Antibody substitutions against the LigA subunit of the LigAB dioxygenase

The binder, an antibody Fv, covers a largely helical surface where hydrophobic side chains lie among polar and charged ones. The target is the LigA subunit of the aromatic-ring opening dioxygenase LigAB from the Rhizobium/Agrobacterium group, or possibly one domain of it.

Target sequence: MSDTEVARFMVGVSMDAAALQRFHANPDAELKRFGISDSAAKIIKSKDAPAIHKAIKTNFGANAAADTVNVVVVVL

Starting design: VH: QVQLQESGPGLVKPSETLSLTCTVSGSSISTRSWHWVRQPPGKGLEGLGVIDISGNTKYNSALMSRVTISKDNSKSQVSLKMSSLTAADTAVYYCARNVLAGAMDVWGQGTTVTVSS VL: DIQMTQSPSSLSASLGDRVTISCSASQGINNNLNWYQQKPDGTVKLLIYYASWLASGVPSRFSGSGSGTDYTLTISSLQPEDIATYYCQQGRSYPITFGGGTKLEIK

The predicted pose of the binder on its target:
């Protein structure tokens, strides 16, 4: 549940620079726009790289997870 | 706006090596993985391989002995080389940006390569 | 390698029709199933990723469903601009592989 929402948000902002800009300006508004629950929002806003890595690996497999740490640091 | 543009020769001879370049603007190539995909005339899409953030590559198993993908981060370029060309390699060649879901969210417009004597 | 089987290979439908395209994987792909639209000019766009998630800017008439090995793309009300060839693609394991395509025409 939280894992899938985290994964969806990370892919969403990776495809949409305007969404990422909106997230940086007002994180809560953009997370609400994506339909992100409070528990997933906490993971994203705290930039919890291990939790985000786990969410990516669970949903998209180990190859996607190998790229995640760099993307979290650079994007978020 | 992310844009991908393939470039290379339109006509090549059998047994030669194909060299194609994908030039990327609006996105850093160092933070993403990049695919090459081709489409023979009247046929479907066929993945050729991917180069990841670290420069590691994974290739189509049927083609891996003939295909090399590389990148030059300073020039924002991703390259494809394919050796020992035959008529079966005639296709439109695309580069595409990877997203975390293993999908390709931005595609080049494609470049046509004809292998003919 | 994971083989992707797509059906039908071609299909003709009327404006406003509900259109369904099927895709089957040779093994489970855990929803790592993506859908693309290729226009007649060769332009390729991502429609759906992770089985059911709409890519940015894609009209809501497009939807995806399925799990395990069996997945479906649905167009709820066919529009003229939907003339294209549609491809499924698995992103679970390398090498990534595509279905054979479905050519959609409007009669």
């Amino acid at each position: 549940m939280s894992d899938t929402e985290v994964a969806r948000f990370m892919v969403g902002v990776s495809m949409d620079a305007a969404a990422l800009q909106r997230f940086h300006a007002n994180p809560d508004a953009e997370l609400k726009r994506f339909g992100i629950s409070d528990s997933a929002a906490k993971i994203i806003k705290s930039k919890d790289a291990p939790a985000i890595h786990k969410a990516i690996k669970t949903n998209f497999g180990a190859n996607a997870a190998a790229d995640t740490v760099n993307v979290v640091v650079v994007v978020l | 706006q992310v844009q991908l543009q393939e470039s290379g020769p339109g006509l090549v001879k059998p047994s030669e090596t194909l060299s194609l370049t994908c030039t990327v603007s609006g996105s850093s190539i160092s933070t993403r993985s990049w695919h090459w995909v081709r489409q023979p005339p009247g046929k479907g899409l066929e993945g050729l391989g991917v180069i990841d953030i670290s420069g590691n590559t994974k290739y189509n198993s049927a083609l891996m002995s003939r295909v090399t993908i590389s990148k030059d981060n300073s020039k924002s370029q991703v390259s494809l080389k394919m050796s020992s060309l035959t008529a079966a390699d005639t296709a439109v060649y695309y580069c595409a940006r990877n997203v975390l879901a293993g999908a390709m969210d931005v595609w080049g417009q494609g470049t046509t390569v004809t292998v003919s004597s | 390698d994971i083989q992707m089987t797509q059906s039908p290979s071609s299909l003709s439908a009327s404006l406003g029709d509900r259109v369904t395209i099927s895709c089957s994987a040779s093994q489970g792909i855990n929803n790592n199933l993506n859908w693309y639209q290729q226009k007649p000019d060769g332009t390729v766009k991502l429609l759906i990723y992770y089985a059911s998630w709409l890519a940015s800017g894609v009209p809501s008439r497009f939807s995806g469903s399925g799990s395990g090995t069996d997945y479906t793309l649905t167009i709820s009300s066919l529009q003229p601009e939907d003339i294209a060839t549609y491809y499924c693609q698995q992103g679970r394991s390398y090498p990534i592989t595509f279905g054979g395509g479905t050519k959609l025409e409007i009669k």

All structures and binding changes here come from a computational model, and none is measured. Numbering runs sequentially along each chain, without a standard antibody scheme. Binder residues are marked VH or VL; unmarked residues belong to the target. Each candidate is compared with the baseline, the best design so far.

VH D105, in CDR-H3, rests against M15. Is VH D105H expected to increase affinity for the target?

Prediction: No; no change is expected. Histidine takes over the M15 contact without adding others, and the starting design remains the baseline.

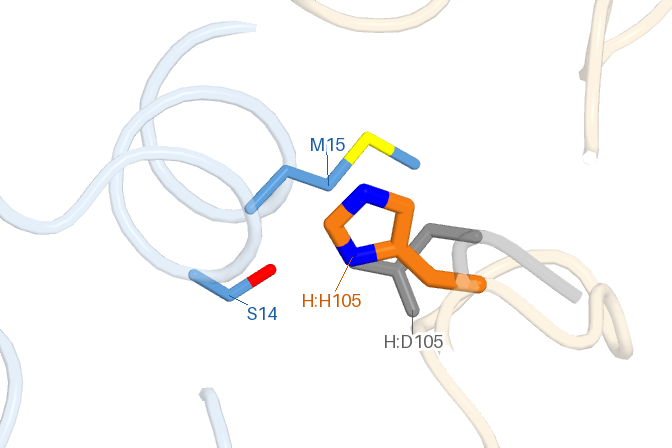
VH D105H beside S14 and M15, with the old side chain in gray, the new one in orange and target residues in blue. Dashes in these pictures mark polar contacts in a single prediction; only those that persist from model to model count as bonds in the text.

VH R32, in CDR-H1, lies against S14 and hydrogen-bonds to its backbone. Which direction does binding move with VH R32Y?

Prediction: Upward, and this candidate becomes the baseline. Tyrosine keeps both interactions. Its stiffer, neutral side chain may make them at a lower cost than flexible, charged arginine.

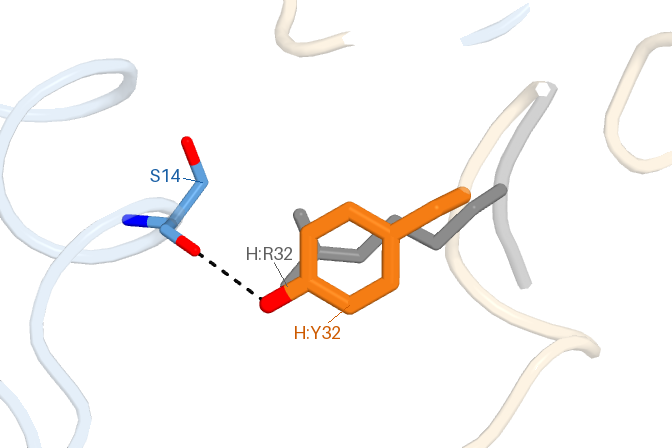
VH R32Y beside S14.

With VH Y32 in place, VH D105 still touches M15. By the best estimate, does VH D105H now strengthen, weaken or preserve binding?

Prediction: It weakens binding, by this estimate, and is dropped. Histidine again meets M15, so the contacts do not explain the decline.

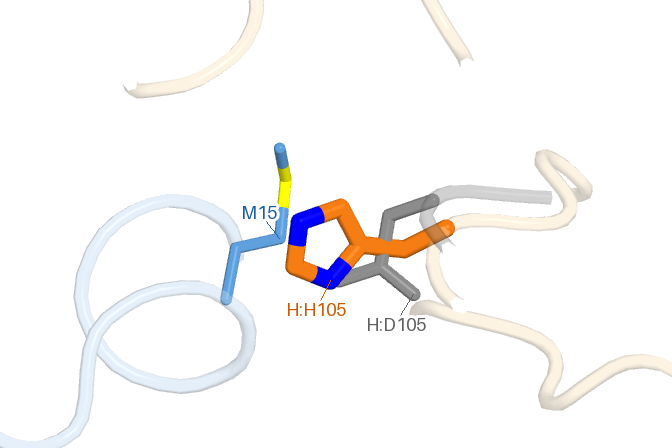
VH D105H beside M15.

VH N98, in CDR-H3, has no consistent contact with the target. Suppose VH N98Q were present. Would this be a poorer binder?

Prediction: Yes, a much poorer one, and the baseline stands. The model cannot place the complex reliably. The longer side chain may not fit the loop in this background, but no dependable structure supports that guess.

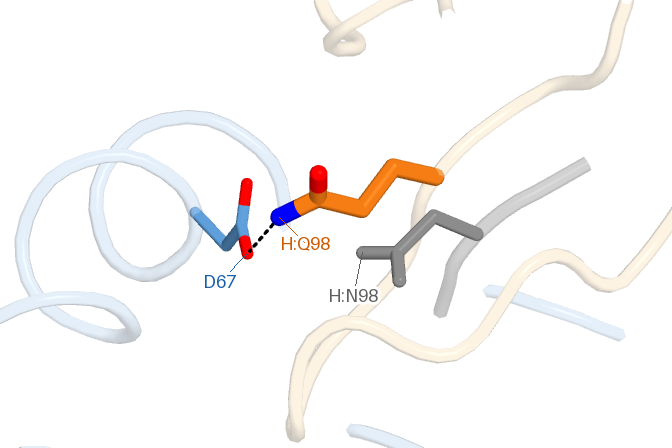
VH N98Q beside D67.

VL R92, in CDR-L3, only grazes the stretch from K57 to G61. Which direction does affinity move with VL R92L?

Prediction: Nowhere; it stays put, as does the baseline. Leucine brushes F60, G61 and N63, probably too lightly to gain from being hydrophobic.

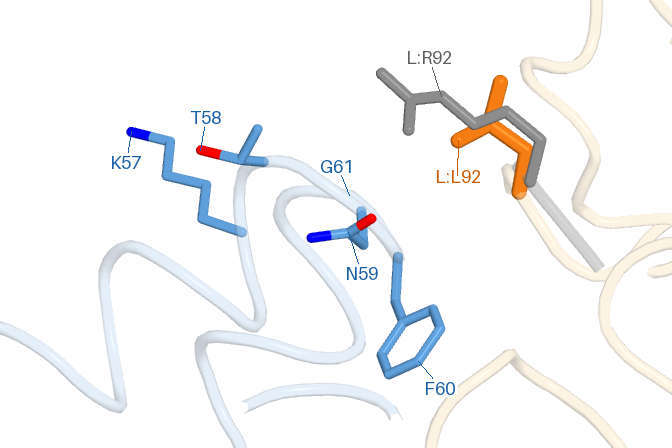
VL R92L beside K57, T58, N59, F60 and G61.

VH Y32 contacts S14 and hydrogen-bonds to its backbone. Is VH Y32F expected to increase affinity?

Prediction: No; a decrease is expected, so tyrosine stays. Phenylalanine loses the bond and lies against V71 instead, while VH I53 loses contact with D67. The hydroxyl, which is all that separates the two side chains, appears to help position the ring.

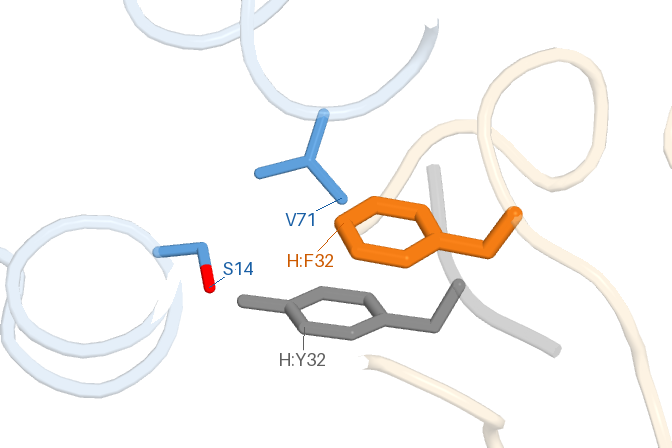
VH Y32F beside S14 and V71.

VH A103, in CDR-H3, makes no lasting contact with the target. Which direction does binding move with VH A103L?

Prediction: Upward, giving a new baseline. Leucine reaches M15, plausibly burying more of that hydrophobic side chain. The interface also rearranges: VH N98 hydrogen-bonds to D67, VH L100 packs against D67, and the VH T31 backbone bonds to N70. VH D52 no longer sits near the like charge of D67, which may help too. The gain comes despite losing the VH T31 contact with V74 and the VH Y32 bond to S14.

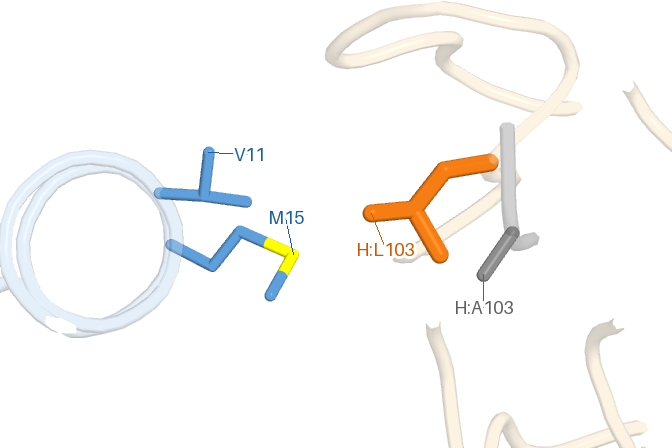
VH A103L beside V11 and M15.

VL R92 now forms a hydrogen bond with N63 involving the backbone. Does VL R92N strengthen, weaken or preserve binding?

Prediction: It preserves binding, by this estimate, and is not adopted. The bond survives, and VL L46 picks up a contact with M15. Together with the leucine result, this suggests that the side chain at VL 92 matters little.

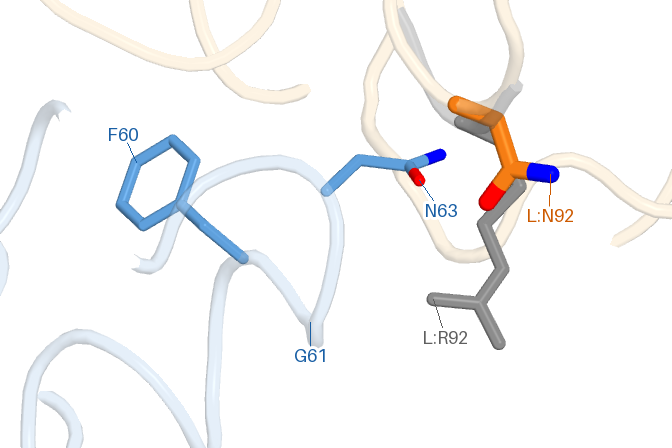
VL R92N beside F60, G61 and N63.

VL Y94, also in CDR-L3, just skims N63. Suppose VL Y94W were present. Would binding be poorer?

Prediction: No, about as good as before, and the baseline holds. The larger ring still only skims N63, apparently finding little to fill. Elsewhere, VH Y32 regains its S14 bond while VH A101 loses F60.

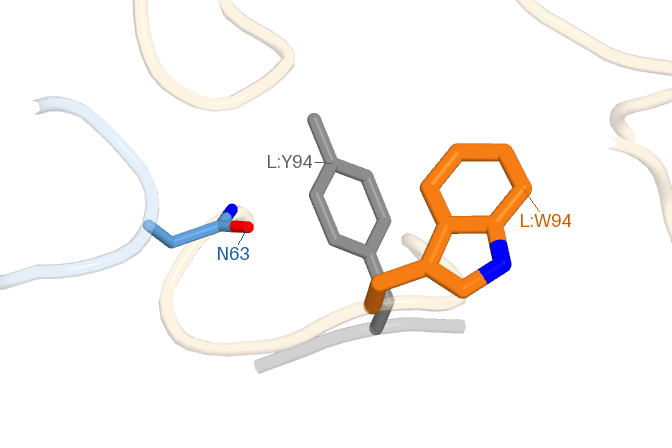
VL Y94W beside N63.

VL W53, in CDR-L2, lies across T4, A7, R8 and F60. Which direction does affinity move with VL W53Y?

Prediction: Sharply downward, so tryptophan stays. Of those residues, tyrosine reaches only R8, and VL S56 loses a hydrogen bond to D16. New bonds from VH Y32 and VL N32 to the backbones of S14 and F60 do not compensate. A single ring seems too small to span this patch.

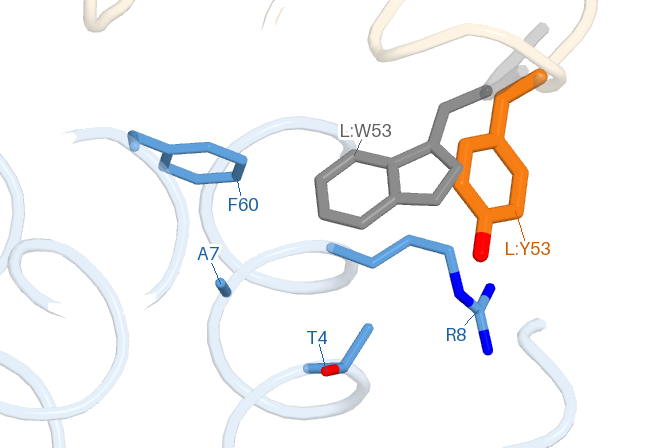
VL W53Y beside T4, A7, R8 and F60.

The same tryptophan, covering the same patch, can be exchanged for another aromatic residue. Is VL W53H expected to increase affinity?

Prediction: No; a large decrease is expected, and the candidate is discarded. Histidine also keeps only R8. VH Y32 bonds to S14 and VH L100 touches V71, but the VH T31 bond to N70 disappears. Histidine has a ring nitrogen like tryptophan's, so the likely missing ingredient is the broad hydrophobic face.

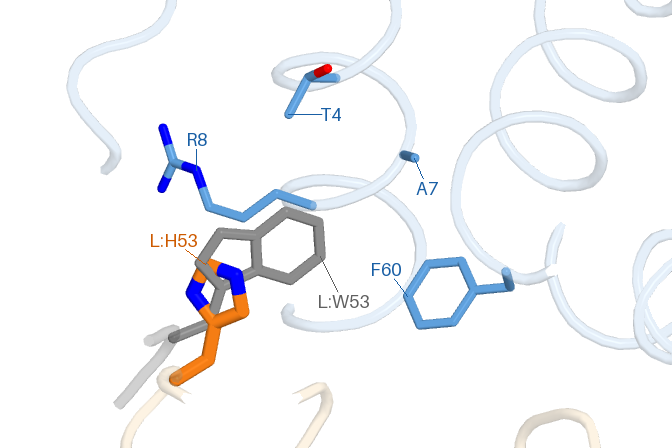
VL W53H beside T4, A7, R8 and F60.

In the baseline carrying VH L103, VH N98 hydrogen-bonds to D67. Which direction does binding move with VH N98Q here?

Prediction: Upward, and the substitution is carried forward. Glutamine keeps the D67 bond, and VH T31 settles against N70. With the amide already engaging D67, extra length may improve the geometry. The same substitution was predicted to be very harmful before VH A103L, so its value appears to depend on that neighbour.

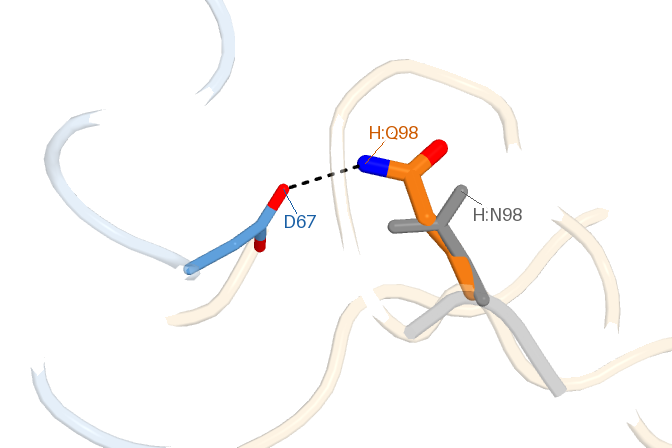
VH N98Q beside D67.

VH T31, in CDR-H1, both touches and hydrogen-bonds to N70. Does VH T31V strengthen, weaken or preserve binding?

Prediction: It weakens binding, by this estimate, so threonine remains. Valine touches N70 without the bond, and both the VH S33 bond to D67 and the VH A101 contact with F60 go. Since the shapes are similar, the hydroxyl probably suits this polar spot better than a methyl.

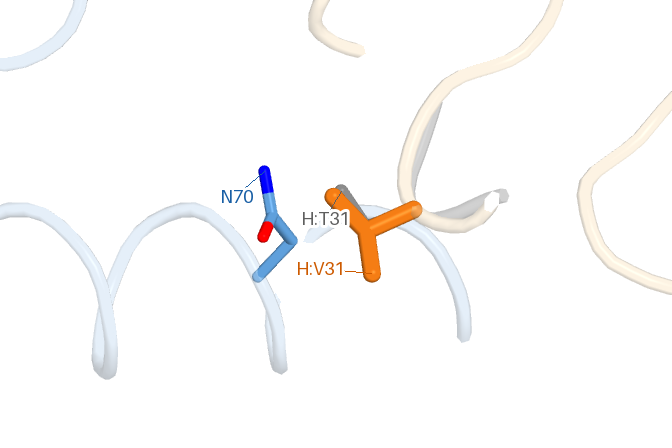
VH T31V beside N70.

VH L100, in CDR-H3, nestles among V11, F60, A64 and D67. Suppose VH L100P were present. Would this be a poorer binder?

Prediction: No, about as good as before, and the baseline is retained. The binder shifts, placing proline against S14 and V71. VH Y32 touches and bonds to S14 and VH I53 meets D67, while VH T31 leaves N70 and VH Q98 loses its D67 bond. Gains and losses seem to cancel, so this does not show that leucine is dispensable in the original pose.

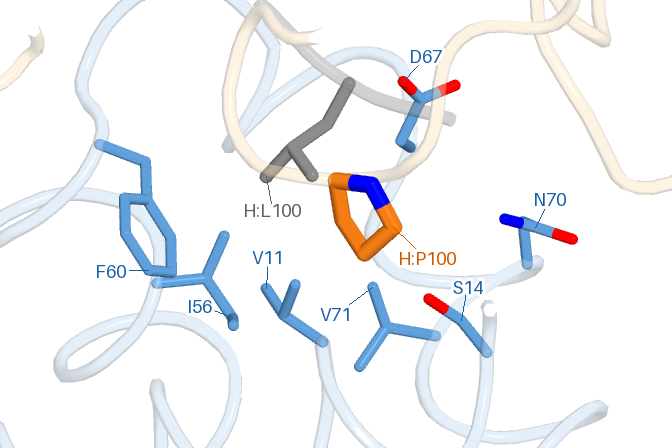
VH L100P beside V11, S14, I56, F60, D67, N70 and V71.

VH D105 still rests on M15, now in a loop containing VH Q98 and VH L103. Which direction does affinity move with VH D105H?

Prediction: Upward, and this becomes the baseline. The contact is again M15. A ring may suit methionine better than a carboxylate does once the loop has changed. The contacts alone do not explain why this substitution was neutral in one earlier background and harmful in another.

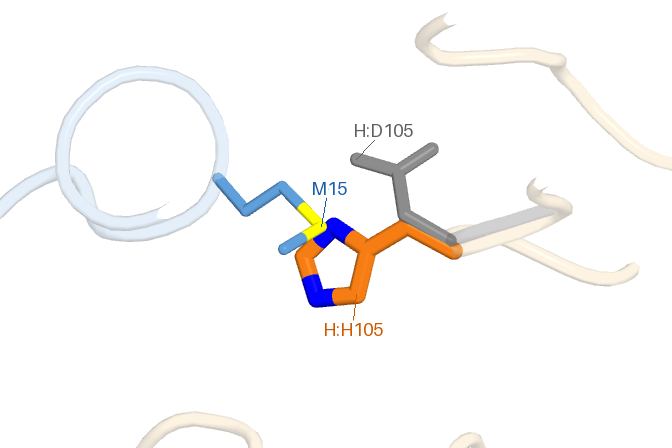
VH D105H beside M15.

VH L103 sits against M15. Is VH L103M expected to increase affinity?

Prediction: No; a decrease is expected, and leucine is kept. Methionine leaves M15 for V11 and F60, although VH H105 gains a bond to the M15 backbone. Branched leucine seems to cover M15 better than either short alanine or flexible methionine.

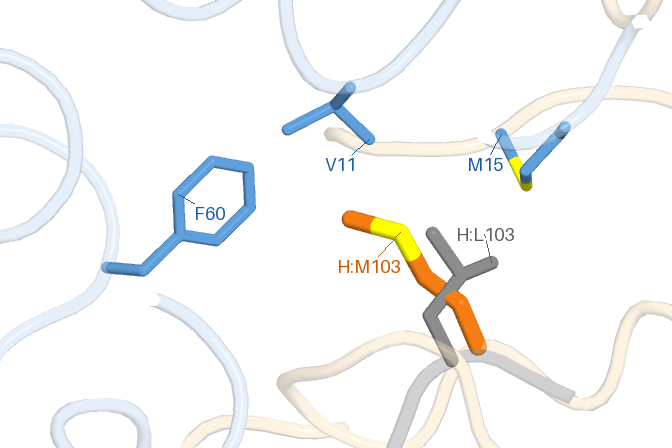
VH L103M beside V11, M15 and F60.

VL Y50, in CDR-L2, lies against N59 and F60 and hydrogen-bonds to both the side chain and backbone of N59. Which direction does binding move with VL Y50S?

Prediction: Downward, leaving the baseline unchanged. Serine retains only the F60 contact. It has a hydroxyl, but presumably lacks the reach to bring it to N59.

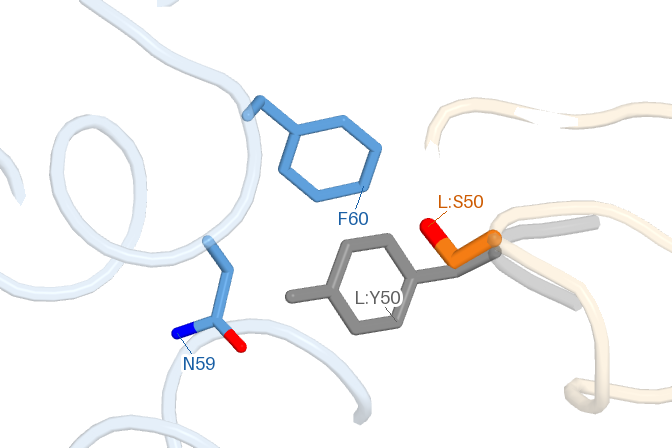
VL Y50S beside N59 and F60.

VH T31 now touches N70 without a hydrogen bond. Does VH T31S strengthen, weaken or preserve binding?

Prediction: It preserves binding, by this estimate, and threonine stays. Serine only grazes N70. Given the valine result, polarity seems more useful here than the methyl group, though the two candidates have different backgrounds.

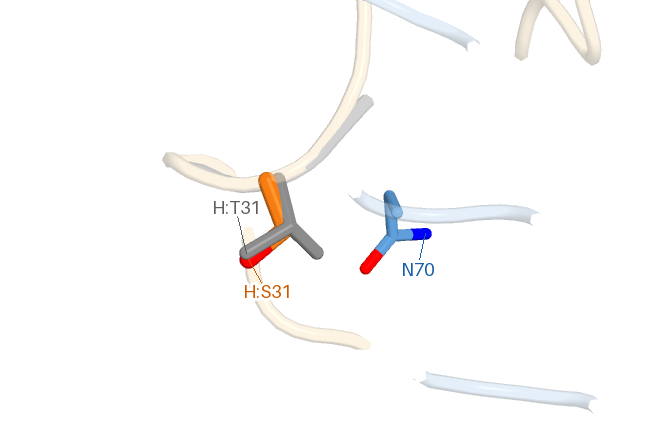
VH T31S beside N70.

The best design carries VH R32Y + N98Q + A103L + D105H. It is predicted to bind far better than the starting design, with a confidently modelled interface.

Final design: VH: QVQLQESGPGLVKPSETLSLTCTVSGSSISTYSWHWVRQPPGKGLEGLGVIDISGNTKYNSALMSRVTISKDNSKSQVSLKMSSLTAADTAVYYCARQVLAGLMHVWGQGTTVTVSS VL: DIQMTQSPSSLSASLGDRVTISCSASQGINNNLNWYQQKPDGTVKLLIYYASWLASGVPSRFSGSGSGTDYTLTISSLQPEDIATYYCQQGRSYPITFGGGTKLEIK

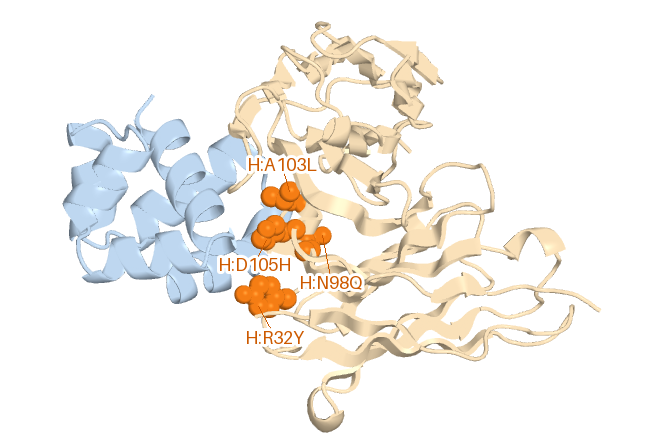
The whole final complex, with the target in pale blue, the binder in pale orange and side chains that differ from the start as orange spheres.

The predictions favor broad coverage of the target's hydrophobic residues. VL 53 needs tryptophan to span T4, A7, R8 and F60, and VL 50 prefers tyrosine, which reaches both N59 and F60. M15 is best served by leucine at VH 103 and, in the final loop, histidine at VH 105, alongside VH V99, VL L46 and VL Y49. VH L100 covers V11 and F60 in this pose.

On the polar side, the predictions favor neutral hydrogen-bonding groups. VH Q98 and VH S33 bond to D67, VH Y32 ends up bonding to N70, and VH 31 accepts threonine or serine. The substitutions tried at VL 92 and VL 94 offer no predicted gain. The changes to avoid are smaller side chains at VL 50 or VL 53, loss of the hydroxyl at VH 31 or VH 32, and methionine at VH 103. VH N98Q and VH D105H are favored only after other CDR-H3 changes, so a substitution rejected in one background can be worth revisiting when its neighbours change.